Researcher: The target is a plasmid stabilization system protein from Aquificae: MYKLLISEVAEKDLEKFSVDERIFIAEKLKYLAENFEVLKRTKKVKKLQGYDNYYRFIISRKIRAIFETEDNKLIILILRVGKRKDIYKDLDL

The starting binder is a nanobody: QLQLVESGGGLVQAGGSMRLSCAASRNILFMDVGWHRQAPGKQRELVAKIDILGTDYADSVKGRFTISRDNTKNTVYLQMNSLKVEDTAVYYCAAERSSSPTPYWGQGTQVTVSS

Here is the predicted structure of the unmutated complex.
Amino acid sequence: MYKLLISEVAEKDLEKFSVDERIFIAEKLKYLAENFEVLKRTKKVKKLQGYDNYYRFIISRKIRAIFETEDNKLIILILRVGKRKDIYKDLDL
Amino acid sequence: QLQLVESGGGLVQAGGSMRLSCAASRNILFMDVGWHRQAPGKQRELVAKIDILGTDYADSVKGRFTISRDNTKNTVYLQMNSLKVEDTAVYYCAAERSSSPTPYWGQGTQVTVSS
């Protein structure tokens, strides 16, 4: 099972969601951490072009998370959480 | 600044039950939250912790204590059952972001178990 860490930027992203949305997101991120090896073979998890260790996870139809993994440490670091139309706006940094 | 306020402590007979609350001034759903305790003359010890992945307990309290949270109230609880005199301590709530090693501490609440 992967250890799940939340970046400072993702913490700020999460504040933009309602209480009910944050609870839903937490359950989905838990699901990601528990099932990452299986999920990375599905459409729910997609490796991002131009980044070897960055992935996008589909939380719901309109909500995405961007995360990275740490090699051999079994760590998922959530980098961003947001709406699918906005989620990529700061990744060039 | 995150503030943590413990409540629910007091005097209870051995074998009894007590529920502690840790109220946070802001959202703690994505933080690592724990209860620690310090008995007179002893070092502070972790009792229980909770994050979004699950819970963990010190061996001395497994099966007797349950950590839980109410995400709508920014509150974490410690349900203490089958209390023993050796559970007497000041109980502290602590919260820690995964992005920062610096925990926030509450002021503590006294739990006294009489035989």

Where do they meet?

Modeller: All structures and binding effects here are computed predictions, not measurements. Numbering runs sequentially along each chain, not by an antibody scheme.

The site is a target strand and its neighbouring helices. In the binder's CDR1, Leu29 rests on target Arg22, Ile23 and Ala26, and Phe30 sits among target Ile6, Leu14, Arg22 and Ala26. In CDR2, Ile52 touches target Leu4, while Leu53 meets target Met1, Lys3, Leu4 and Lys30. Framework Asn71 touches target Ile23. In CDR3, Arg97 forms a salt bridge with target Glu11, Ser98 lies against target Leu5 and hydrogen-bonds to the Ile6 backbone, and Ser99 touches target Glu8. This design is our first reference.

Researcher: Does L29T+L53D weaken or strengthen the association?

Modeller: It weakens it greatly in the prediction, leaving no reliable pose. Both leucines cover largely nonpolar surface, which a small threonine and a charged aspartate probably suit poorly, though their effects cannot be separated.

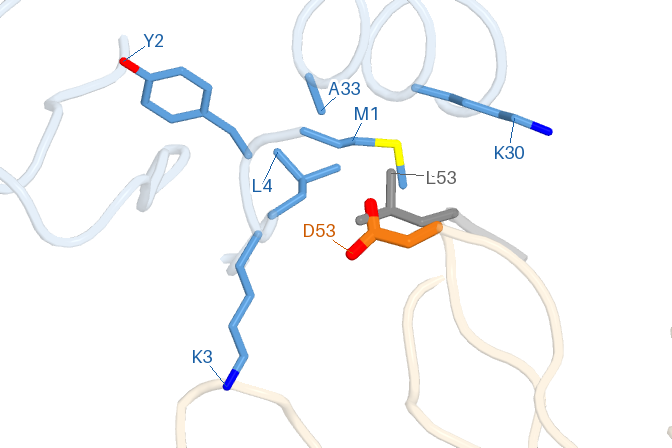
L53D laid onto the earlier design's pose near target Lys3, Leu4 and Lys30, with the old side chain gray, the new one orange and target residues blue. Dashes in these pictures mark polar contacts in a single prediction; some don't hold up in repeat predictions, and the text doesn't count them.

Researcher: What consequence does F30L have?

Modeller: Predicted binding becomes much weaker, and the binder has no dependable placement. Leucine is still hydrophobic, so the hollow between target Ile6, Leu14, Arg22 and Ala26 seems to need the particular size and flat shape of the phenyl ring.

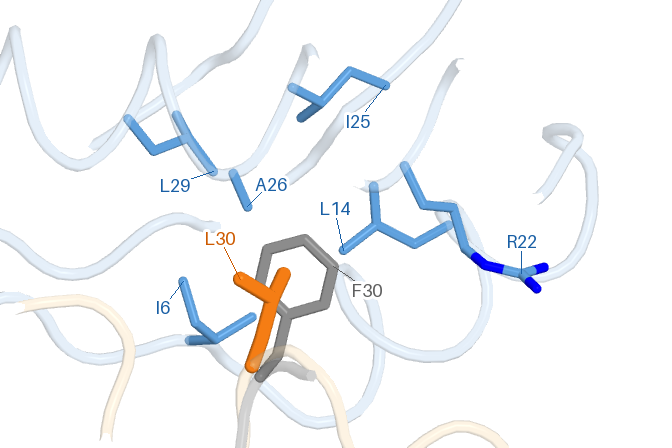
F30L among target Ile6, Leu14, Arg22 and Ala26.

Researcher: Would S99I bind any differently from the reference?

Modeller: Yes, more strongly, as modelled. This CDR3 position trades target Glu8 for Leu5 and Ser7, plausibly burying more nonpolar surface on the strand. Binder Arg97 also gains packing and a salt bridge with target Glu8, while binder Leu53 loses target Lys3. This mutant becomes the reference.

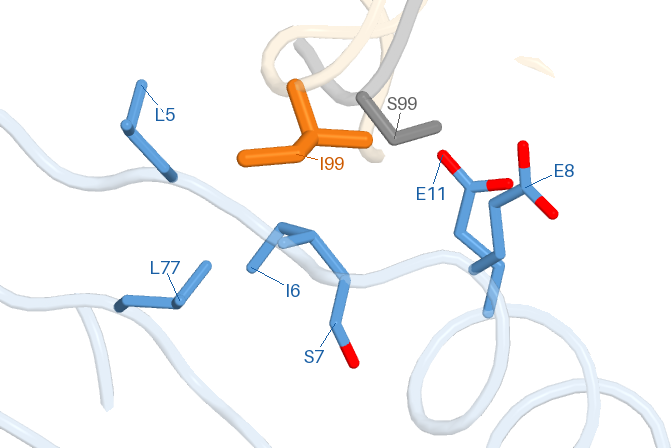
S99I beside target Leu5, Ser7 and Glu8.

Researcher: What would you expect from L29D+I99V?

Modeller: Expect weaker binding. Binder Asp29 forms a salt bridge with target Arg22 but gives up leucine's packing against Arg22, Ile23 and Ala26. Val99 keeps target Leu5 and Ser7 and adds Ile6. Elsewhere, binder Thr72 reaches target Val19, and Arg97 stops packing against target Glu8. The lost helix packing is a likely cost, but neither edit is isolated.

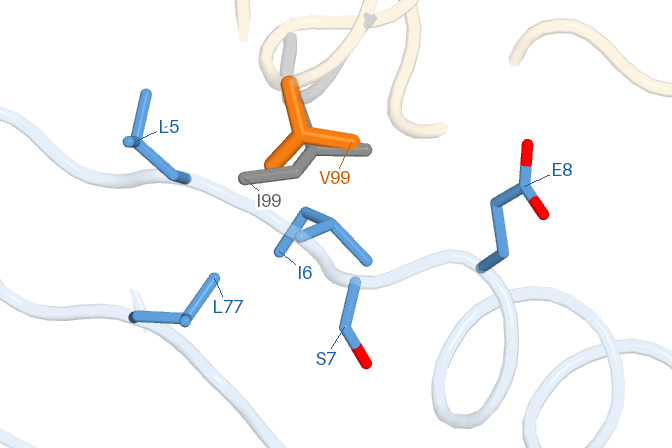
I99V beside target Leu5, Ile6 and Ser7.

Researcher: Does I52F+S98E strengthen or weaken binding?

Modeller: It is predicted to weaken it sharply, with no settled pose. Phenylalanine may be too bulky against target Leu4, and glutamate may not fit where serine bonds to the target's backbone. Either could be responsible.

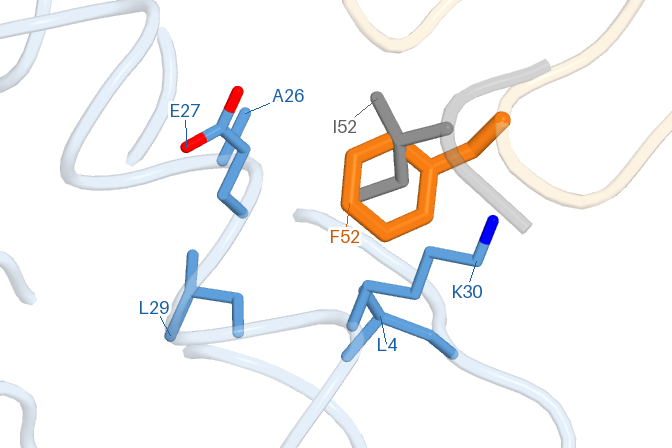
I52F near target Leu4, Ala26 and Lys30.

Researcher: What does R97G do to binding?

Modeller: Computed binding becomes weaker. The arginine pairs with target Glu8 and Glu11, whereas glycine only grazes Glu11. Binder Ile99 picks up target Leu77, apparently too little to make up for leaving that acidic patch without a partner.

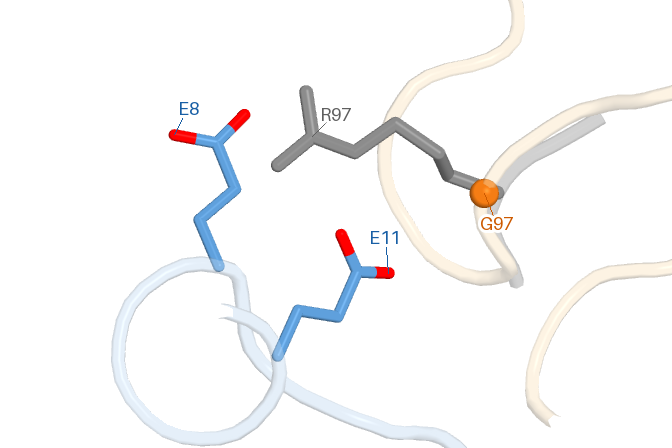
R97G opposite target Glu8 and Glu11.

Researcher: Would L53Y+R97L bind any differently?

Modeller: Yes, far more weakly by prediction, and without a trustworthy pose. Leucine cannot replace arginine's salt bridges, and tyrosine may crowd the spot binder Leu53 occupies between target Leu4 and Lys30. Their shares of the loss are unknown.

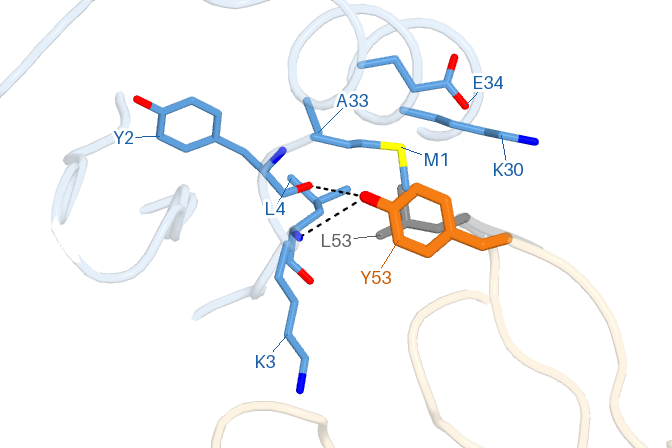
L53Y near target Leu4, Lys30 and Ala33.

Researcher: What should I expect from F30Y+R97Y+S98P?

Modeller: Expect much weaker binding. No convincing complex emerges, and each edit is suspect. Tyrosine at 30 brings a hydroxyl into a mostly nonpolar hollow, tyrosine at 97 removes the charge facing the target's glutamates, and proline removes serine's hydrogen-bond donors beside the strand.

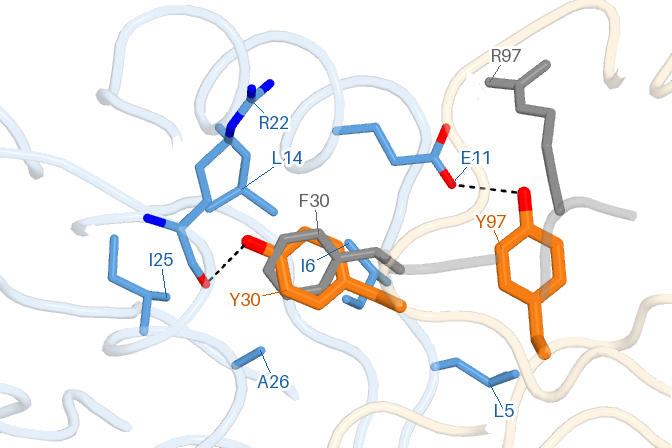
F30Y and R97Y with target Ile6, Glu11, Leu14 and Arg22.

Researcher: Does I99K weaken or strengthen the association?

Modeller: It weakens the modelled association greatly. The lysine still touches target Leu5 and exchanges Ser7 for Leu77. Holding a charged side chain against leucines probably costs hydration without supplying a countercharge.

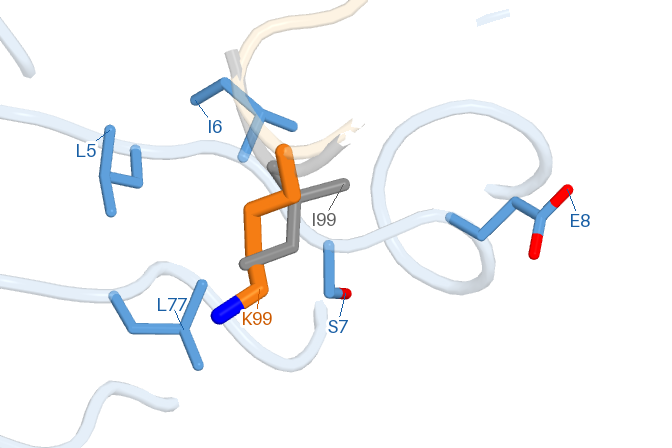
I99K near target Leu5, Ser7 and Leu77.

Researcher: What is the consequence of R97N?

Modeller: Predicted binding becomes much weaker. Asparagine touches and hydrogen-bonds to target Glu11, and binder Ile99 gains target Leu77, but the salt bridges are gone. That loss probably matters, although the contacts do not explain why asparagine fares worse than glycine.

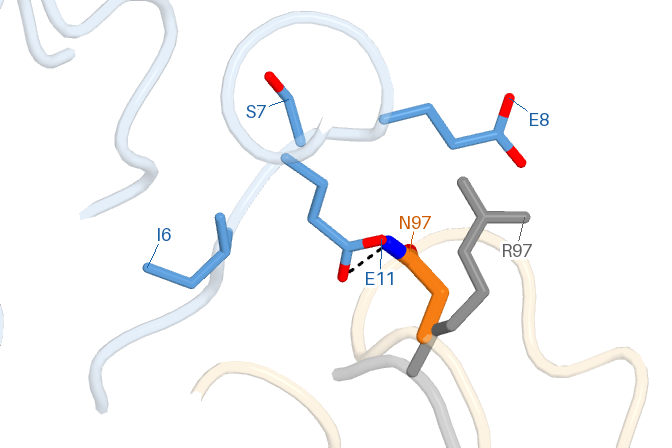
R97N facing target Glu8 and Glu11.

Researcher: Would L29F+F30Y+I99L differ from the reference?

Modeller: Yes, it is predicted to bind far more weakly, with its placement uncertain. The side chains stay largely hydrophobic, so shape may be the issue: CDR1 grows against the target helix carrying Arg22 and Ala26, and position 99 branches differently beside target Leu5.

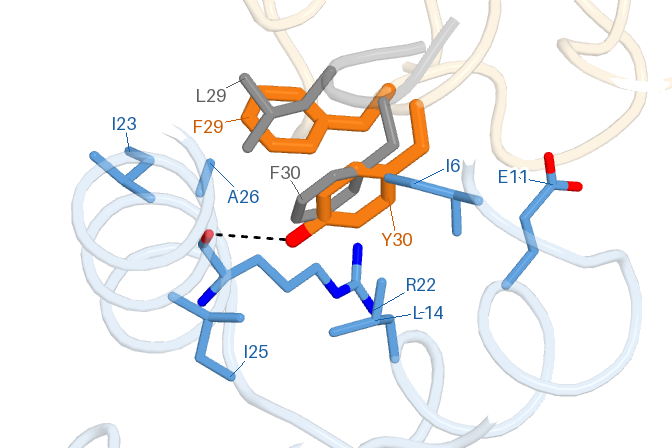
F30Y and L29F near target Leu14, Arg22, Ile23 and Ala26.

Researcher: What would you expect with N27S+R97E+S98V?

Modeller: Expect far weaker binding, with no clear pose. Glutamate at 97 would likely repel target Glu8 and Glu11. Valine also lacks the hydroxyl of binder Ser98, and serine shortens CDR1's Asn27, which touches target Arg22 in the reference. No single cause is established.

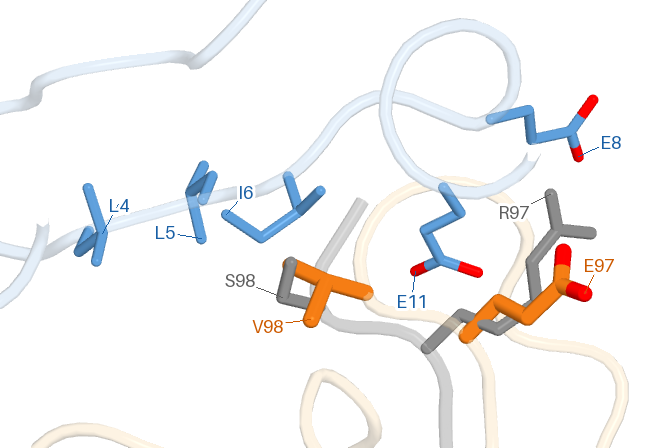
R97E and S98V with target Leu5, Ile6, Glu8 and Glu11.

Researcher: Does M31D+R97G+I99S strengthen or weaken binding?

Modeller: It weakens predicted binding severely, and the binder cannot be placed reliably. Binder Met31 has no steady target contact to lose. The other edits remove arginine's salt bridges and isoleucine's strand packing. Each of those substitutions is unfavorable alone, so their costs may add.

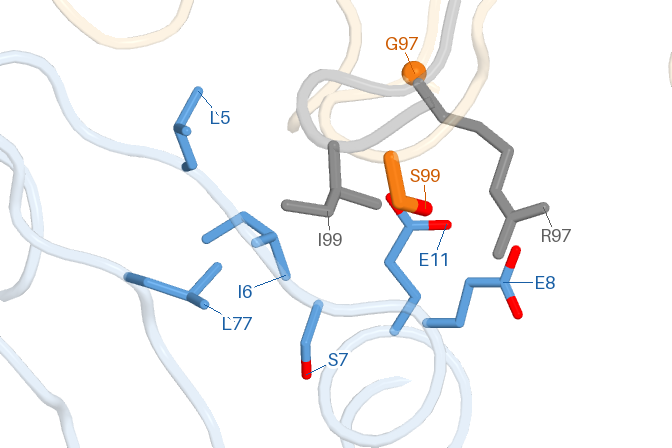
I99S and R97G with target Leu5, Ser7, Glu8 and Glu11.

Researcher: What follows from N27Q+F30W+S98L?

Modeller: Computed binding becomes much weaker, with no credible pose. Every edit adds bulk. Tryptophan may overfill the hollow by target Ile6 and Leu14, leucine may disrupt serine's close approach to the strand, and glutamine lengthens the side chain beside target Arg22.

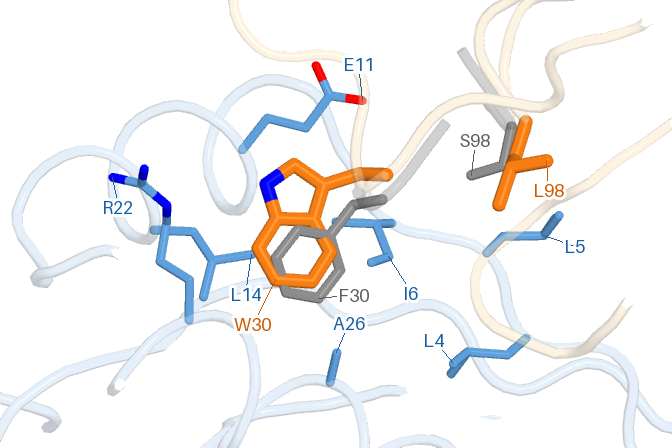
F30W and S98L near target Leu5, Ile6, Leu14 and Arg22.

Researcher: Would M31S+E96R+I99T bind any differently?

Modeller: Yes, more weakly, as modelled. Binder positions 31 and 96 make no lasting target contact before or after. Threonine at 99 keeps target Leu5 but loses Ser7, and binder Phe30 loses target Arg22. Thinner packing could explain the result, though indirect effects from 31 or 96 remain possible.

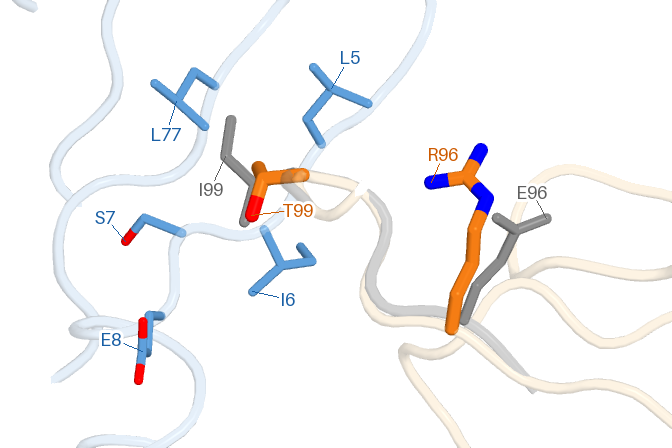
I99T and E96R with target Leu5, Ile6 and Ser7.

Researcher: What is the expectation for L29W+F30W+L53V?

Modeller: Expect much weaker binding, without a well-defined complex. Adjacent tryptophans may be too large for CDR1's seat on the target helix, while valine may fall short of target Leu4 and Lys30. The S99I mutant remains the reference.

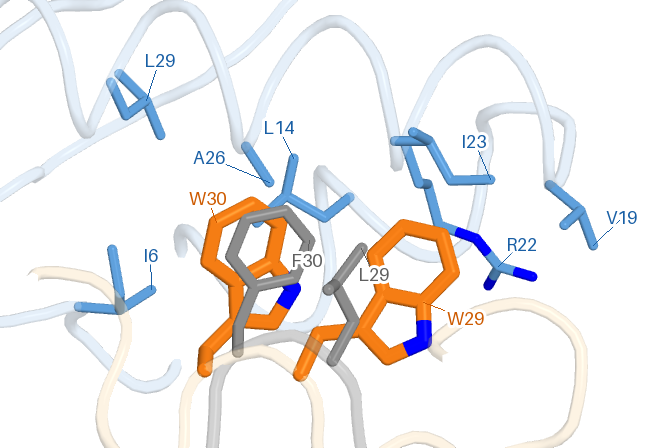
F30W and L29W near target Leu14, Arg22, Ile23 and Ala26.

Researcher: Does D32F+I99S weaken or strengthen the association?

Modeller: It strengthens it in the prediction. In CDR1, Asp32 has no steady target contact, whereas Phe32 lies against target Leu5. The restored Ser99 leaves target Leu5 and Ser7, touches Glu8 and hydrogen-bonds to Glu11. Binder Arg97 loses its packing against Glu8 but keeps the salt bridge.

Since serine ranks below isoleucine in the starting background, the ring is the likelier source of the gain, perhaps by taking over the job of covering Leu5. D32F never appears alone, so that remains an inference. Both edits enter the reference.

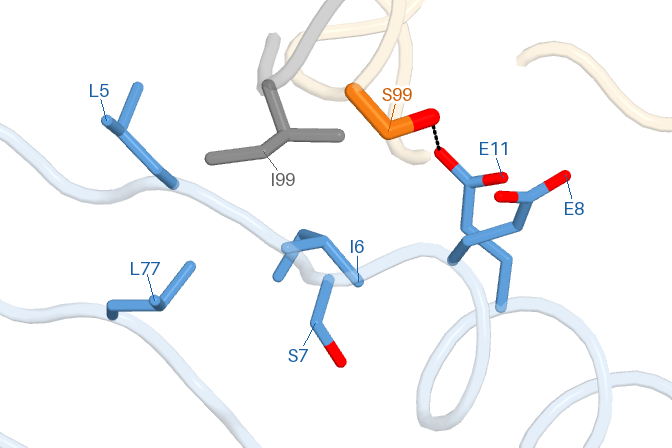
I99S beside target Leu5, Glu8 and Glu11.

Researcher: What consequence does N27D+E96R+R97H have?

Modeller: Predicted binding becomes stronger. Binder Asp27 turns a packing contact with target Arg22 into a salt bridge. His97 gives up arginine's salt bridges but touches and hydrogen-bonds to target Glu11, and Arg96 has no steady target partner. Binder Ile52 gains target Ala26, while Ser99 leaves the glutamates to bond with the backbone of target Ile6.

The new charge pair may help because, unlike aspartate at 29, it leaves the binder's leucine on the helix. Arg96 may also keep CDR3 positive near the acidic patch. The credit cannot be divided, and the whole mutant becomes the reference.

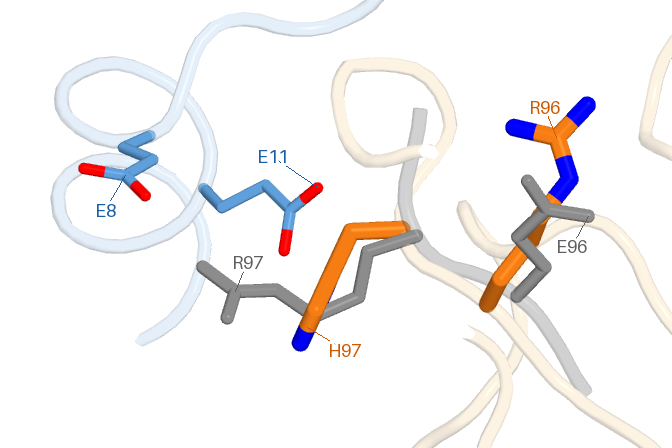
R97H and E96R with target Glu8 and Glu11.

Researcher: Would D27N+H97R+P103Y bind differently from that reference?

Modeller: Yes, more weakly, by prediction. Arg97 regains a salt bridge with target Glu11, but Asn27 merely rests on target Arg22, and binder Ser99 loses its bond to the strand's backbone. Binder Leu53 regains target Lys3, and CDR3 position 103 has no steady contact either way. This suggests that Asp27, His97 or both contribute, although the tyrosine could carry its own cost.

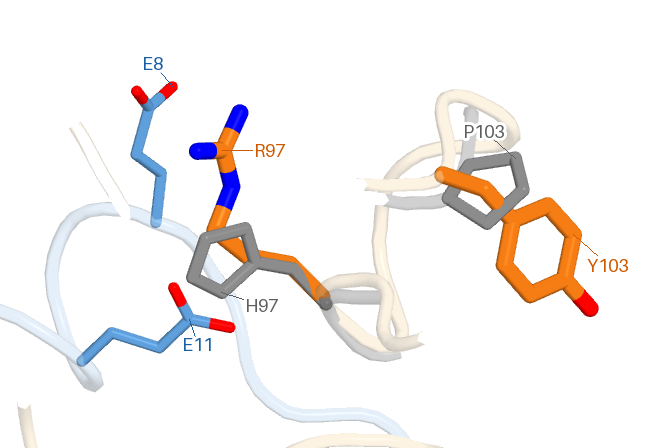
H97R and P103Y with target Glu8 and Glu11.

Researcher: Which design ranks best overall?

Modeller: The one carrying N27D+D32F+E96R+R97H, with position 99 back at serine. It ranks far above the start, and its confidently predicted interface also includes a salt bridge from binder Arg26 to target Glu15 and contact between Phe30 and target Ile25.

Its sequence is: QLQLVESGGGLVQAGGSMRLSCAASRDILFMFVGWHRQAPGKQRELVAKIDILGTDYADSVKGRFTISRDNTKNTVYLQMNSLKVEDTAVYYCAARHSSSPTPYWGQGTQVTVSS

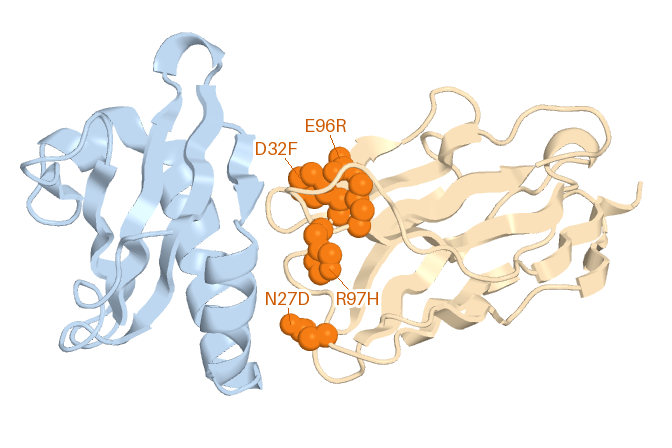
The whole final complex, with the target pale blue, the binder pale orange and side chains that differ from the start as orange spheres.

Researcher: What does this target want from a binder?

Modeller: The predictions favor a closely fitted hydrophobic centre. Binder Phe30 is the clearest case: leucine alone is very costly, and every mutant with tyrosine or tryptophan there ranks far lower. Around it they favor keeping binder Leu29, Ile52 and Leu53, though that evidence comes from combined edits.

Along the strand, they favor nonpolar cover for target Leu5, from Phe32 or Ile99, and small serines at 98 and, alongside Phe32, at 99 to bond with the target backbone. At the rim, they favor Asp27 opposite target Arg22 and a partner for target Glu11, either Arg97 or His97 in the company of Asp27 and Arg96.

They disfavor lysine at 99 and glycine or asparagine at 97. Less directly, they argue against an acid facing the target's glutamates, extra bulk at 30 or 98, and trading the central leucines for polar residues.